Designing a nanobody against a TIGR04140 family protein

The target is a TIGR04140 family protein from Thermococci: MIKEILTAIPPNELMEILKKANVNLNALIEESEPFHGMPRWKVTLEGSEEEIEKFMEVLRLARAGG

The starting binder is a nanobody of 119 residues: DVQLVESGGGLVQAGGSLRLSCAASGFSLRDYILYWGRQAPGKGREWVSGINGDGSAEAYAKSVKGRFTISRDNAKNTLYLQMNNLKPEDTALYYCARSDEDDPYHLYWGQGTQVTVSS

Here is the predicted structure of the unmutated complex.
Amino acid sequence: MIKEILTAIPPNELMEILKKANVNLNALIEESEPFHGMPRWKVTLEGSEEEIEKFMEVLRLARAGG
Amino acid sequence: DVQLVESGGGLVQAGGSLRLSCAASGFSLRDYILYWGRQAPGKGREWVSGINGDGSAEAYAKSVKGRFTISRDNAKNTLYLQMNNLKPEDTALYYCARSDEDDPYHLYWGQGTQVTVSS
Repeated sequence: MIKEILTAIPPNELMEILKKANVNLNALIEESEPFHGMPRWKVTLEGSEEEIEKFMEVLRLARAGG
Repeated sequence: DVQLVESGGGLVQAGGSLRLSCAASGFSLRDYILYWGRQAPGKGREWVSGINGDGSAEAYAKSVKGRFTISRDNAKNTLYLQMNNLKPEDTALYYCARSDEDDPYHLYWGQGTQVTVSS
């Protein structure tokens, strides 16, 4: 399964979140065009639906705290 | 002792390729996020690419997307940057870096390896 997301979270933080989630995924993070001076990152996740959902849940919790 | 030693730089014509290496000692690559950065003369340091410890996540700056590939070899404890389709604006001193255990925004940098791309 492949899932794409857009986020303002920079790669160093995304990689820390991936580590904390302890998921078996591949992630490609690419700098997207800034939009009105705001940096954007495209994240392409590849793995099982279960592992992708695990990451998405940790990501939601990390963003809720911040 | 934590050490990062870059190599593989040199003079290359535009359109050419180089592969940079970063030999790490004093820590295991798989435990840290690793980065490549560069600094052109008279400019500030620019982030280029990053990879997490097990190689499952890779990140690229817009300026190098599709041309540069980051990778690692756990057996050799070595980080790589494959640079293809080089342009004169890629001319810089290239550094590898490791995240700090206590502050993920503080990076430990190597000494750097010079890449010079002639037109």

The site spans a target helix carrying Met15, Glu16 and Lys19, and a strand running from Asn26 to Glu31. Binder residues 56, 58 and 60, in CDR2 and the adjoining framework, form backbone hydrogen bonds with that strand, while binder Trp47 rests against target Pro11 and Trp41. Numbering is sequential along each chain and follows no antibody scheme.

Every structure here is predicted, and every outcome is inferred from those predictions, with nothing measured. Each variant is compared with the parent sequence, meaning the best design so far.

1. We begin with A57M in CDR2, where the alanine lies against target Met15. The variant ranks far lower, and no reliable binding pose emerges. Methionine is probably too long for the space beside the helix.

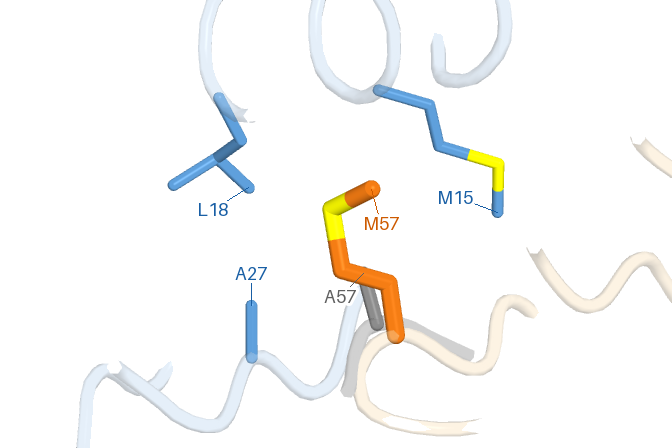
A57M is shown with the old side chain in gray, the new one in orange, and target Met15, Leu18 and Ala27 in blue. Each close-up shows one of several predicted models, with close polar atoms joined by dashes; the discussion ignores those that don't recur across predictions.

2. Next door, E58L replaces a glutamate whose backbone pairs with target Ala27 and Ile29. This ranks higher and becomes the parent sequence. The backbone bonds persist, and binder Tyr35 now meets target Asn12. Leucine may better suit the nonpolar surroundings of target Leu28, though it gains no contact of its own.

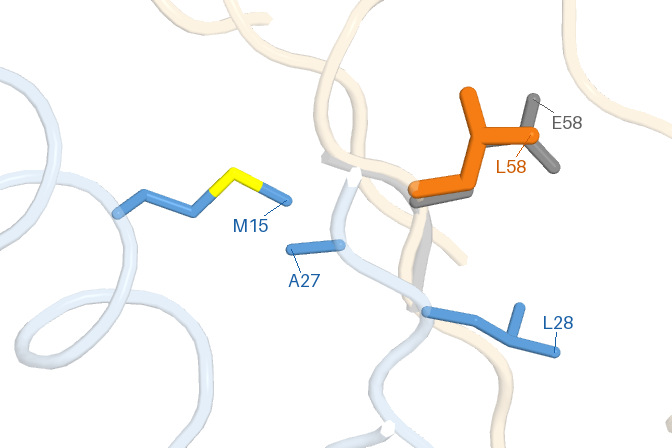
E58L appears beside target Met15, Ala27 and Leu28.

3. I51L and A57L come together in CDR2, where Ile51 only grazes target Met15 and Ala57 sits against it. The pair ranks lower. The pose shifts, with Leu57 reaching target Leu18, Lys19 and Val23 through Leu25, and backbone bonds to target Ala27 and Ile29 are lost. Extra bulk at 57 may pry the strands apart, but neither change is tested alone.

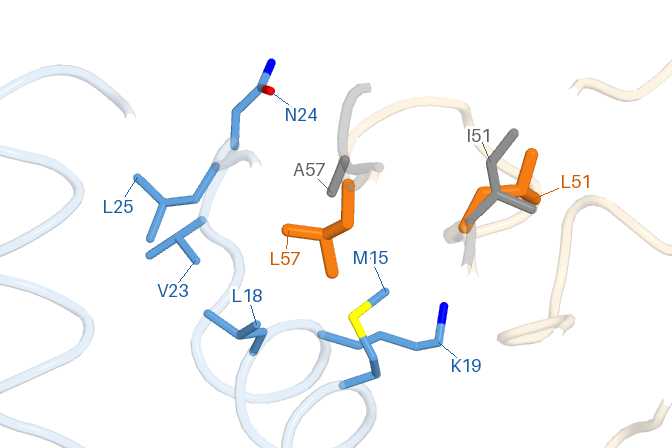
A57L and I51L are seen near target Met15, Leu18 and Leu25, with the old binder laid onto the new pose.

4. Now take A57G with L58R, altering the contact with target Met15 and a residue paired with the target strand. The result ranks far lower, without a dependable pose. Lost packing, a looser backbone or the new charge could each contribute.

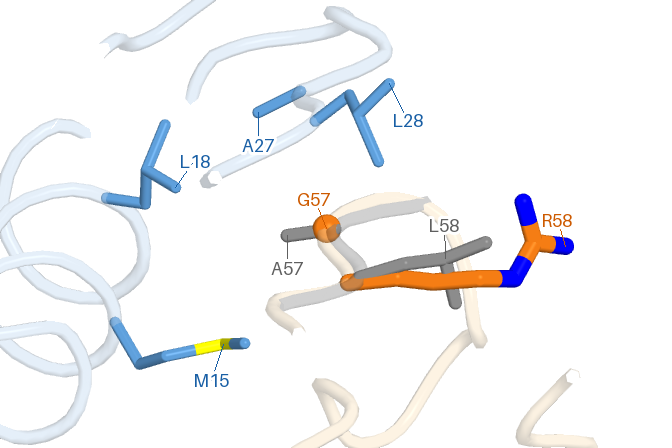
L58R and A57G are laid onto the earlier pose, near target Met15, Leu18, Ala27 and Leu28.

5. S56T changes a CDR2 serine whose backbone bonds to target Ala27, and S99E changes a CDR3 serine with no stable partner. Together they rank higher, and both are kept. Thr56 retains the bond, while Glu99 forms a salt bridge with target Lys19 despite lying near target Glu16. The bridge is a plausible reason, though threonine may also help.

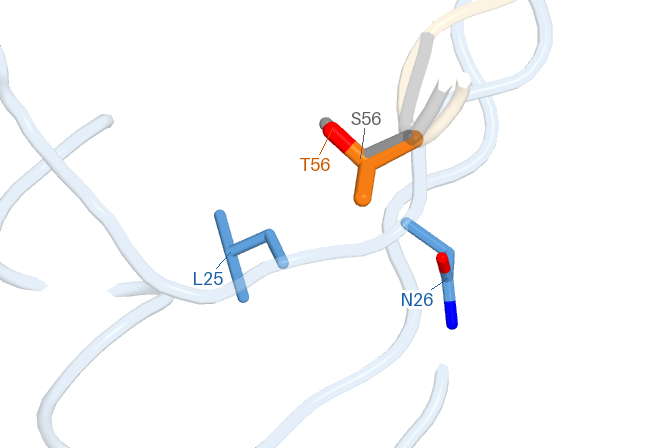
S56T is shown with target Leu25 and Asn26.

6. In CDR1, I33D replaces an isoleucine resting on target Met15. The ranking is about level, so the parent sequence stays. Asp33 still touches Met15, and binder Asn52 joins it, perhaps offsetting repulsion between the new acid and target Glu16.

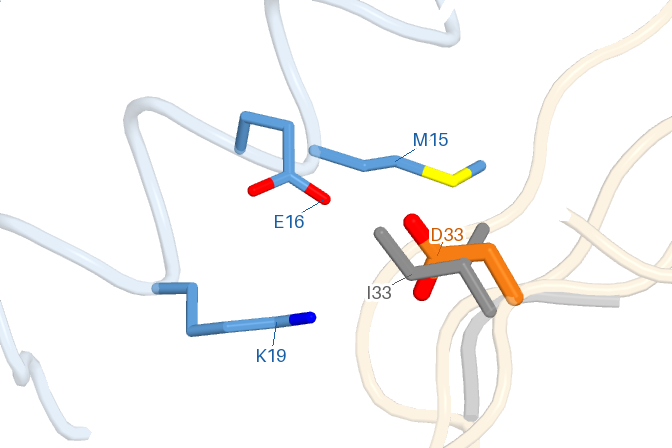
I33D appears with target Met15, Glu16 and Lys19.

7. E99D shortens the acid that bridges to target Lys19. This variant ranks lower. Asp99 loses the bridge but remains near target Glu16, so it apparently keeps the repulsion without the reward.

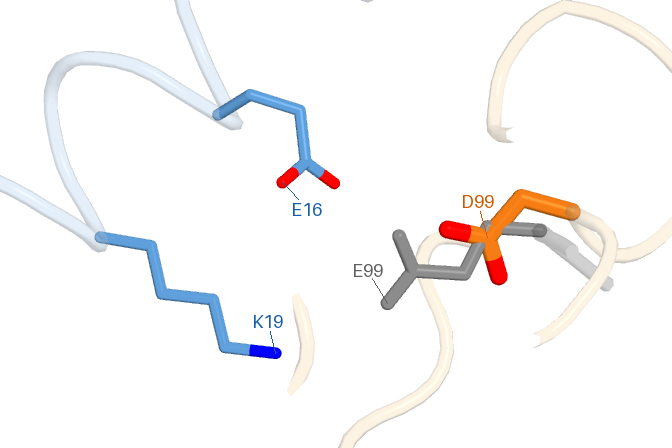
E99D is drawn beside target Glu16 and Lys19.

8. The same E99D change, at the bridge to target Lys19, now accompanies L58I, at the backbone pairing with target Ala27 and Ile29. The combination ranks far lower and cannot be placed with confidence. Since E99D alone costs less, isoleucine probably adds a penalty, perhaps by branching close to the backbone.

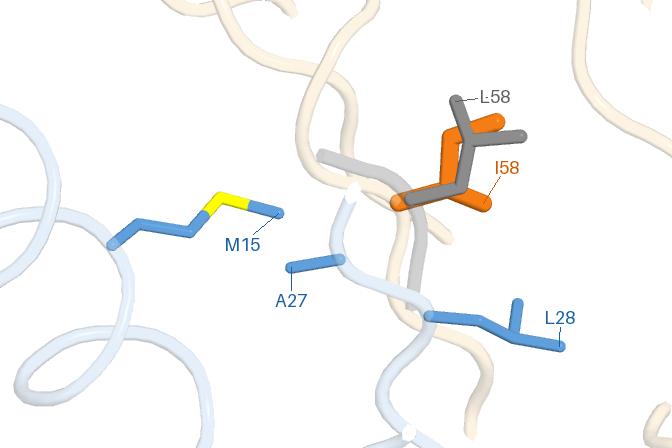
L58I is seen with target Met15, Ala27 and Leu28.

9. A57V returns us to the alanine against target Met15. It ranks higher and joins the parent sequence. Val57 touches target Met15, Leu18 and Ala27, linking helix and strand. It seems to fill a small hydrophobic hollow that alanine underfills and that leucine or methionine would crowd.

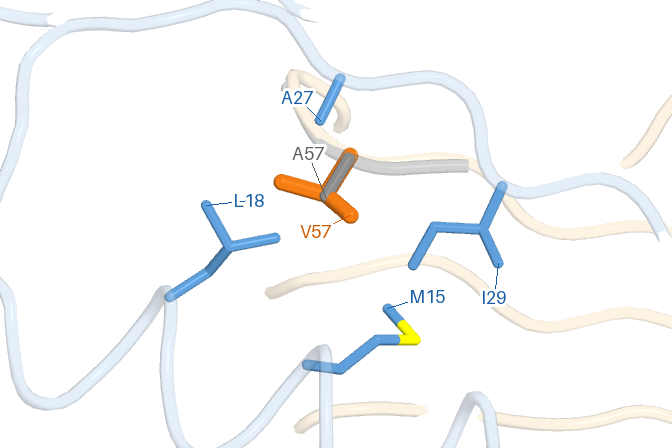
A57V is shown among target Met15, Leu18, Ala27 and Ile29.

10. L58Y and E101M alter a residue paired with the target strand and a CDR3 glutamate that also bridges to target Lys19. This variant ranks far lower, and its pose is uncertain. Methionine cannot form that salt bridge, and tyrosine may be too bulky, but we cannot separate the effects.

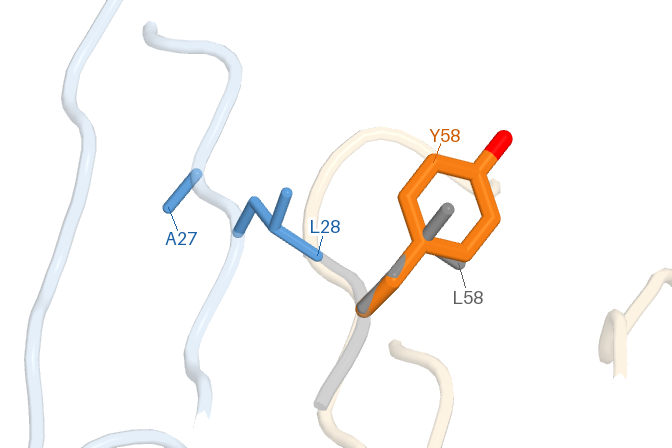
L58Y appears next to target Ala27 and Leu28.

11. D103H changes a CDR3 aspartate that has no lasting contact with the target. It ranks lower. Histidine finds no partner either, yet binder Glu101 loses its bridge to target Lys19, suggesting that position 103 helps arrange the loop.

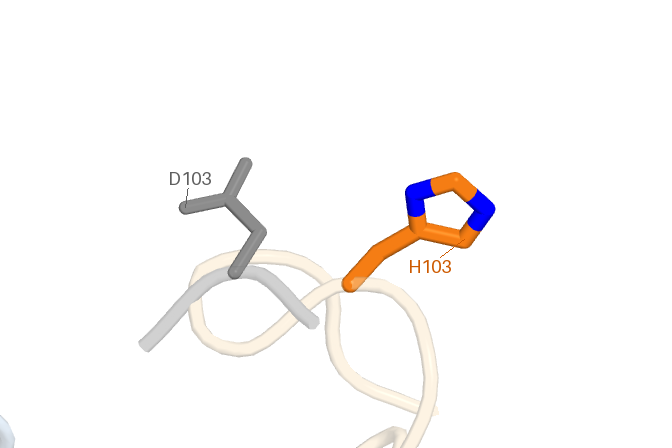
D103H is shown with no target residue close enough to draw.

12. Further along CDR3, H106G removes another side chain without a steady target partner. The variant ranks far lower. Glycine makes no stable contact either, so the contacts do not explain this; added loop flexibility is one possibility.

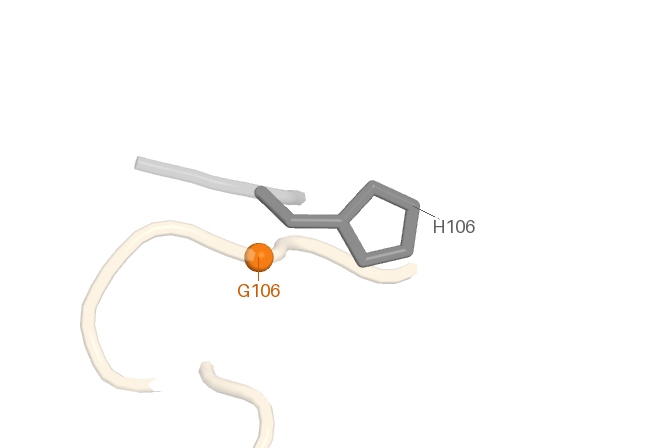
H106G appears with no target residue within drawing range.

13. D31Y in CDR1 comes with P104Q in CDR3, where the old residues make backbone hydrogen bonds to target Lys19 and Asn12, respectively. The two rank far lower. Tyr31 keeps its bond, whereas Gln104 gives up Asn12 and lies against target Glu16. Losing proline's rigidity may matter, although the tyrosine could share the blame.

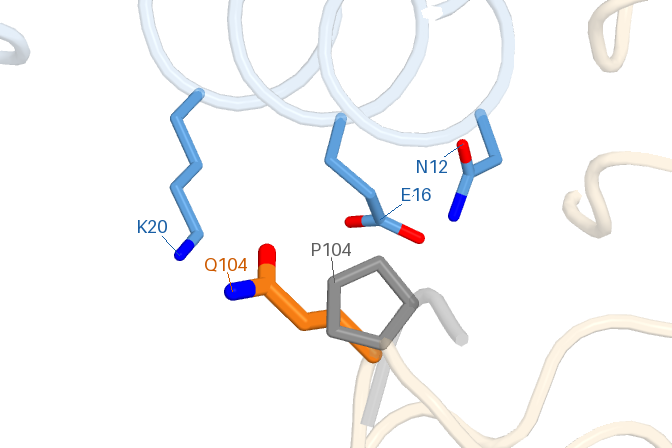
P104Q is drawn with target Asn12, Glu16 and Lys20.

14. E101D trims one carbon from a glutamate bridging to target Lys19. It ranks lower than the parent sequence. Asp101 holds no consistent contact, so here, as at 99, the charge seems to need glutamate's reach.

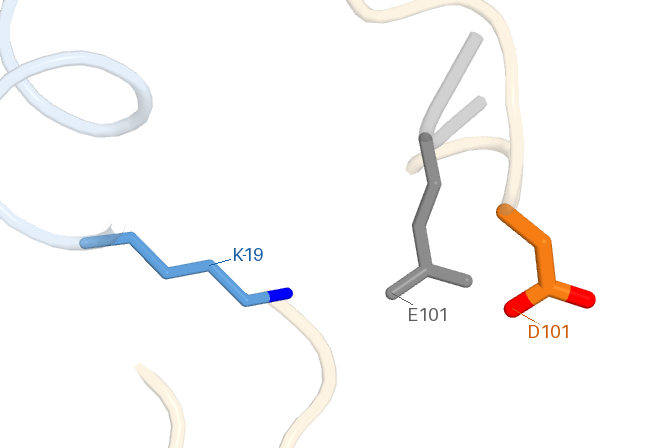
E101D is shown near target Lys19.

15. D31F and I33Y put two aromatic rings into CDR1, where Asp31 has a backbone bond to target Lys19 and Ile33 touches target Met15 and Glu16. The variant ranks far lower, with no convincing pose. Either ring, or both, may crowd the helix.

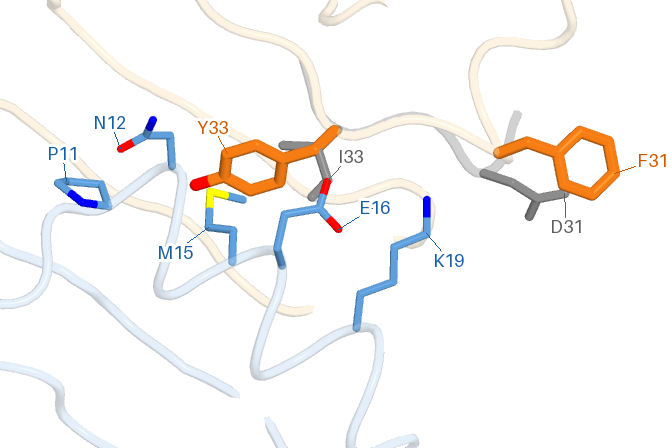
I33Y and D31F are laid onto the earlier pose, near target Asn12, Met15, Glu16 and Lys19.

16. With E101Y, a neutral ring replaces an acid paired with target Lys19. The design ranks lower. Tyr101 does hydrogen bond to the lysine, but that is probably a poor substitute for the attraction of opposite charges.

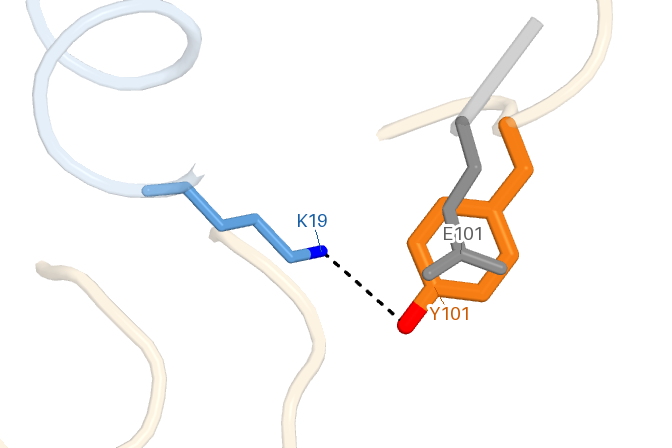
E101Y appears alongside target Lys19.

17. T56I changes the threonine whose backbone bonds to target Ala27. This one ranks lower. Ile56 keeps the bond and adds packing against target Leu25 and Asn26, so the contacts alone leave the drop unexplained. A small polar side chain may suit this position better.

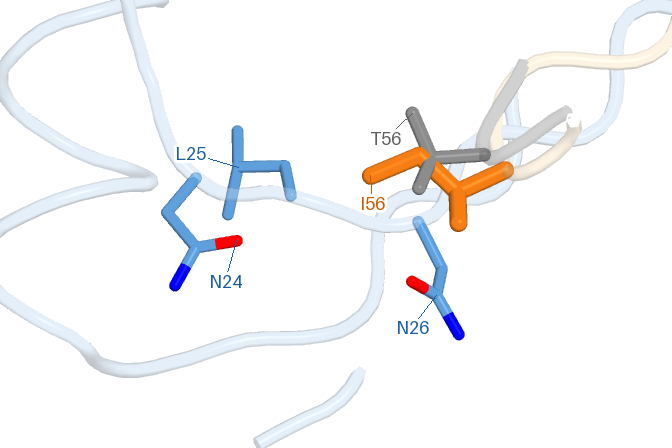
T56I is seen beside target Asn24, Leu25 and Asn26.

18. V57A and L58I change the valine nestled against target Met15, Leu18 and Ala27, and the leucine paired with the target strand. Together they rank far lower. Ala57 only brushes those three residues, while Ile58 keeps the backbone bonds and touches target Leu28, and binder Ala59 meets target Pro11. Emptying the hollow probably hurts, and isoleucine may again contribute.

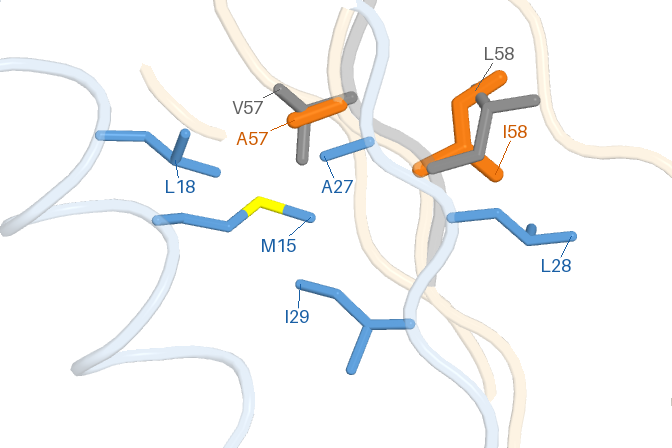
L58I and V57A are shown with target Met15, Leu18, Ala27, Leu28 and Ile29.

19. G50W replaces a CDR2 glycine that scarcely reaches target Met15, and E99Q neutralizes an acid bridging to target Lys19. The variant ranks far lower and yields no trustworthy pose. Tryptophan may lack room, and glutamine cannot make the salt bridge; either could be responsible.

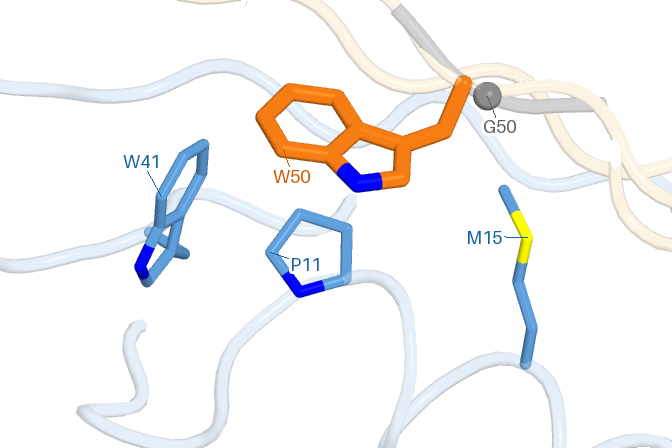
G50W is drawn near target Pro11, Met15 and Trp41.

The best design overall is variant 9, which carries S56T, A57V, E58L and S99E. It ranks far higher than the start, and its predicted interface is moderately confident.

Its sequence is: DVQLVESGGGLVQAGGSLRLSCAASGFSLRDYILYWGRQAPGKGREWVSGINGDGTVLAYAKSVKGRFTISRDNAKNTLYLQMNNLKPEDTALYYCAREDEDDPYHLYWGQGTQVTVSS

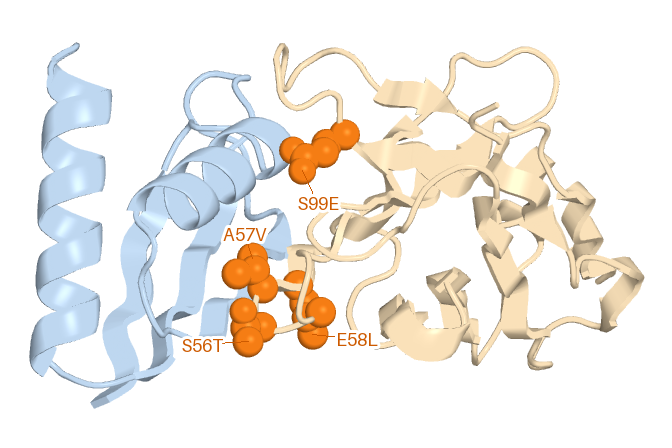
The final complex shows the target in pale blue and the binder in pale orange, with side chains that differ from the start as orange spheres.

So what does this target want? The predictions favor a binder whose residues 56, 58 and 60 pair with the backbone of target Ala27, Ile29 and Glu31. Along that stretch they favor a small polar residue at 56, valine at 57 against target Met15 and Leu18, and leucine at 58. Binder Trp47, Tyr60 and Lys62 supply framework contacts, though no variant tests them.

On the helix, the predictions favor glutamates at binder positions 99 and 101, long enough to reach target Lys19. They disfavor shortening either acid, removing the charge at 101, or putting a long side chain at 57. Large rings at 31, 33, 50 and 58 also look risky, though that evidence comes only from paired changes. Finally, they favor keeping binder Asp103, His106 and probably Pro104, since a loop residue can matter even without a steady contact with the target.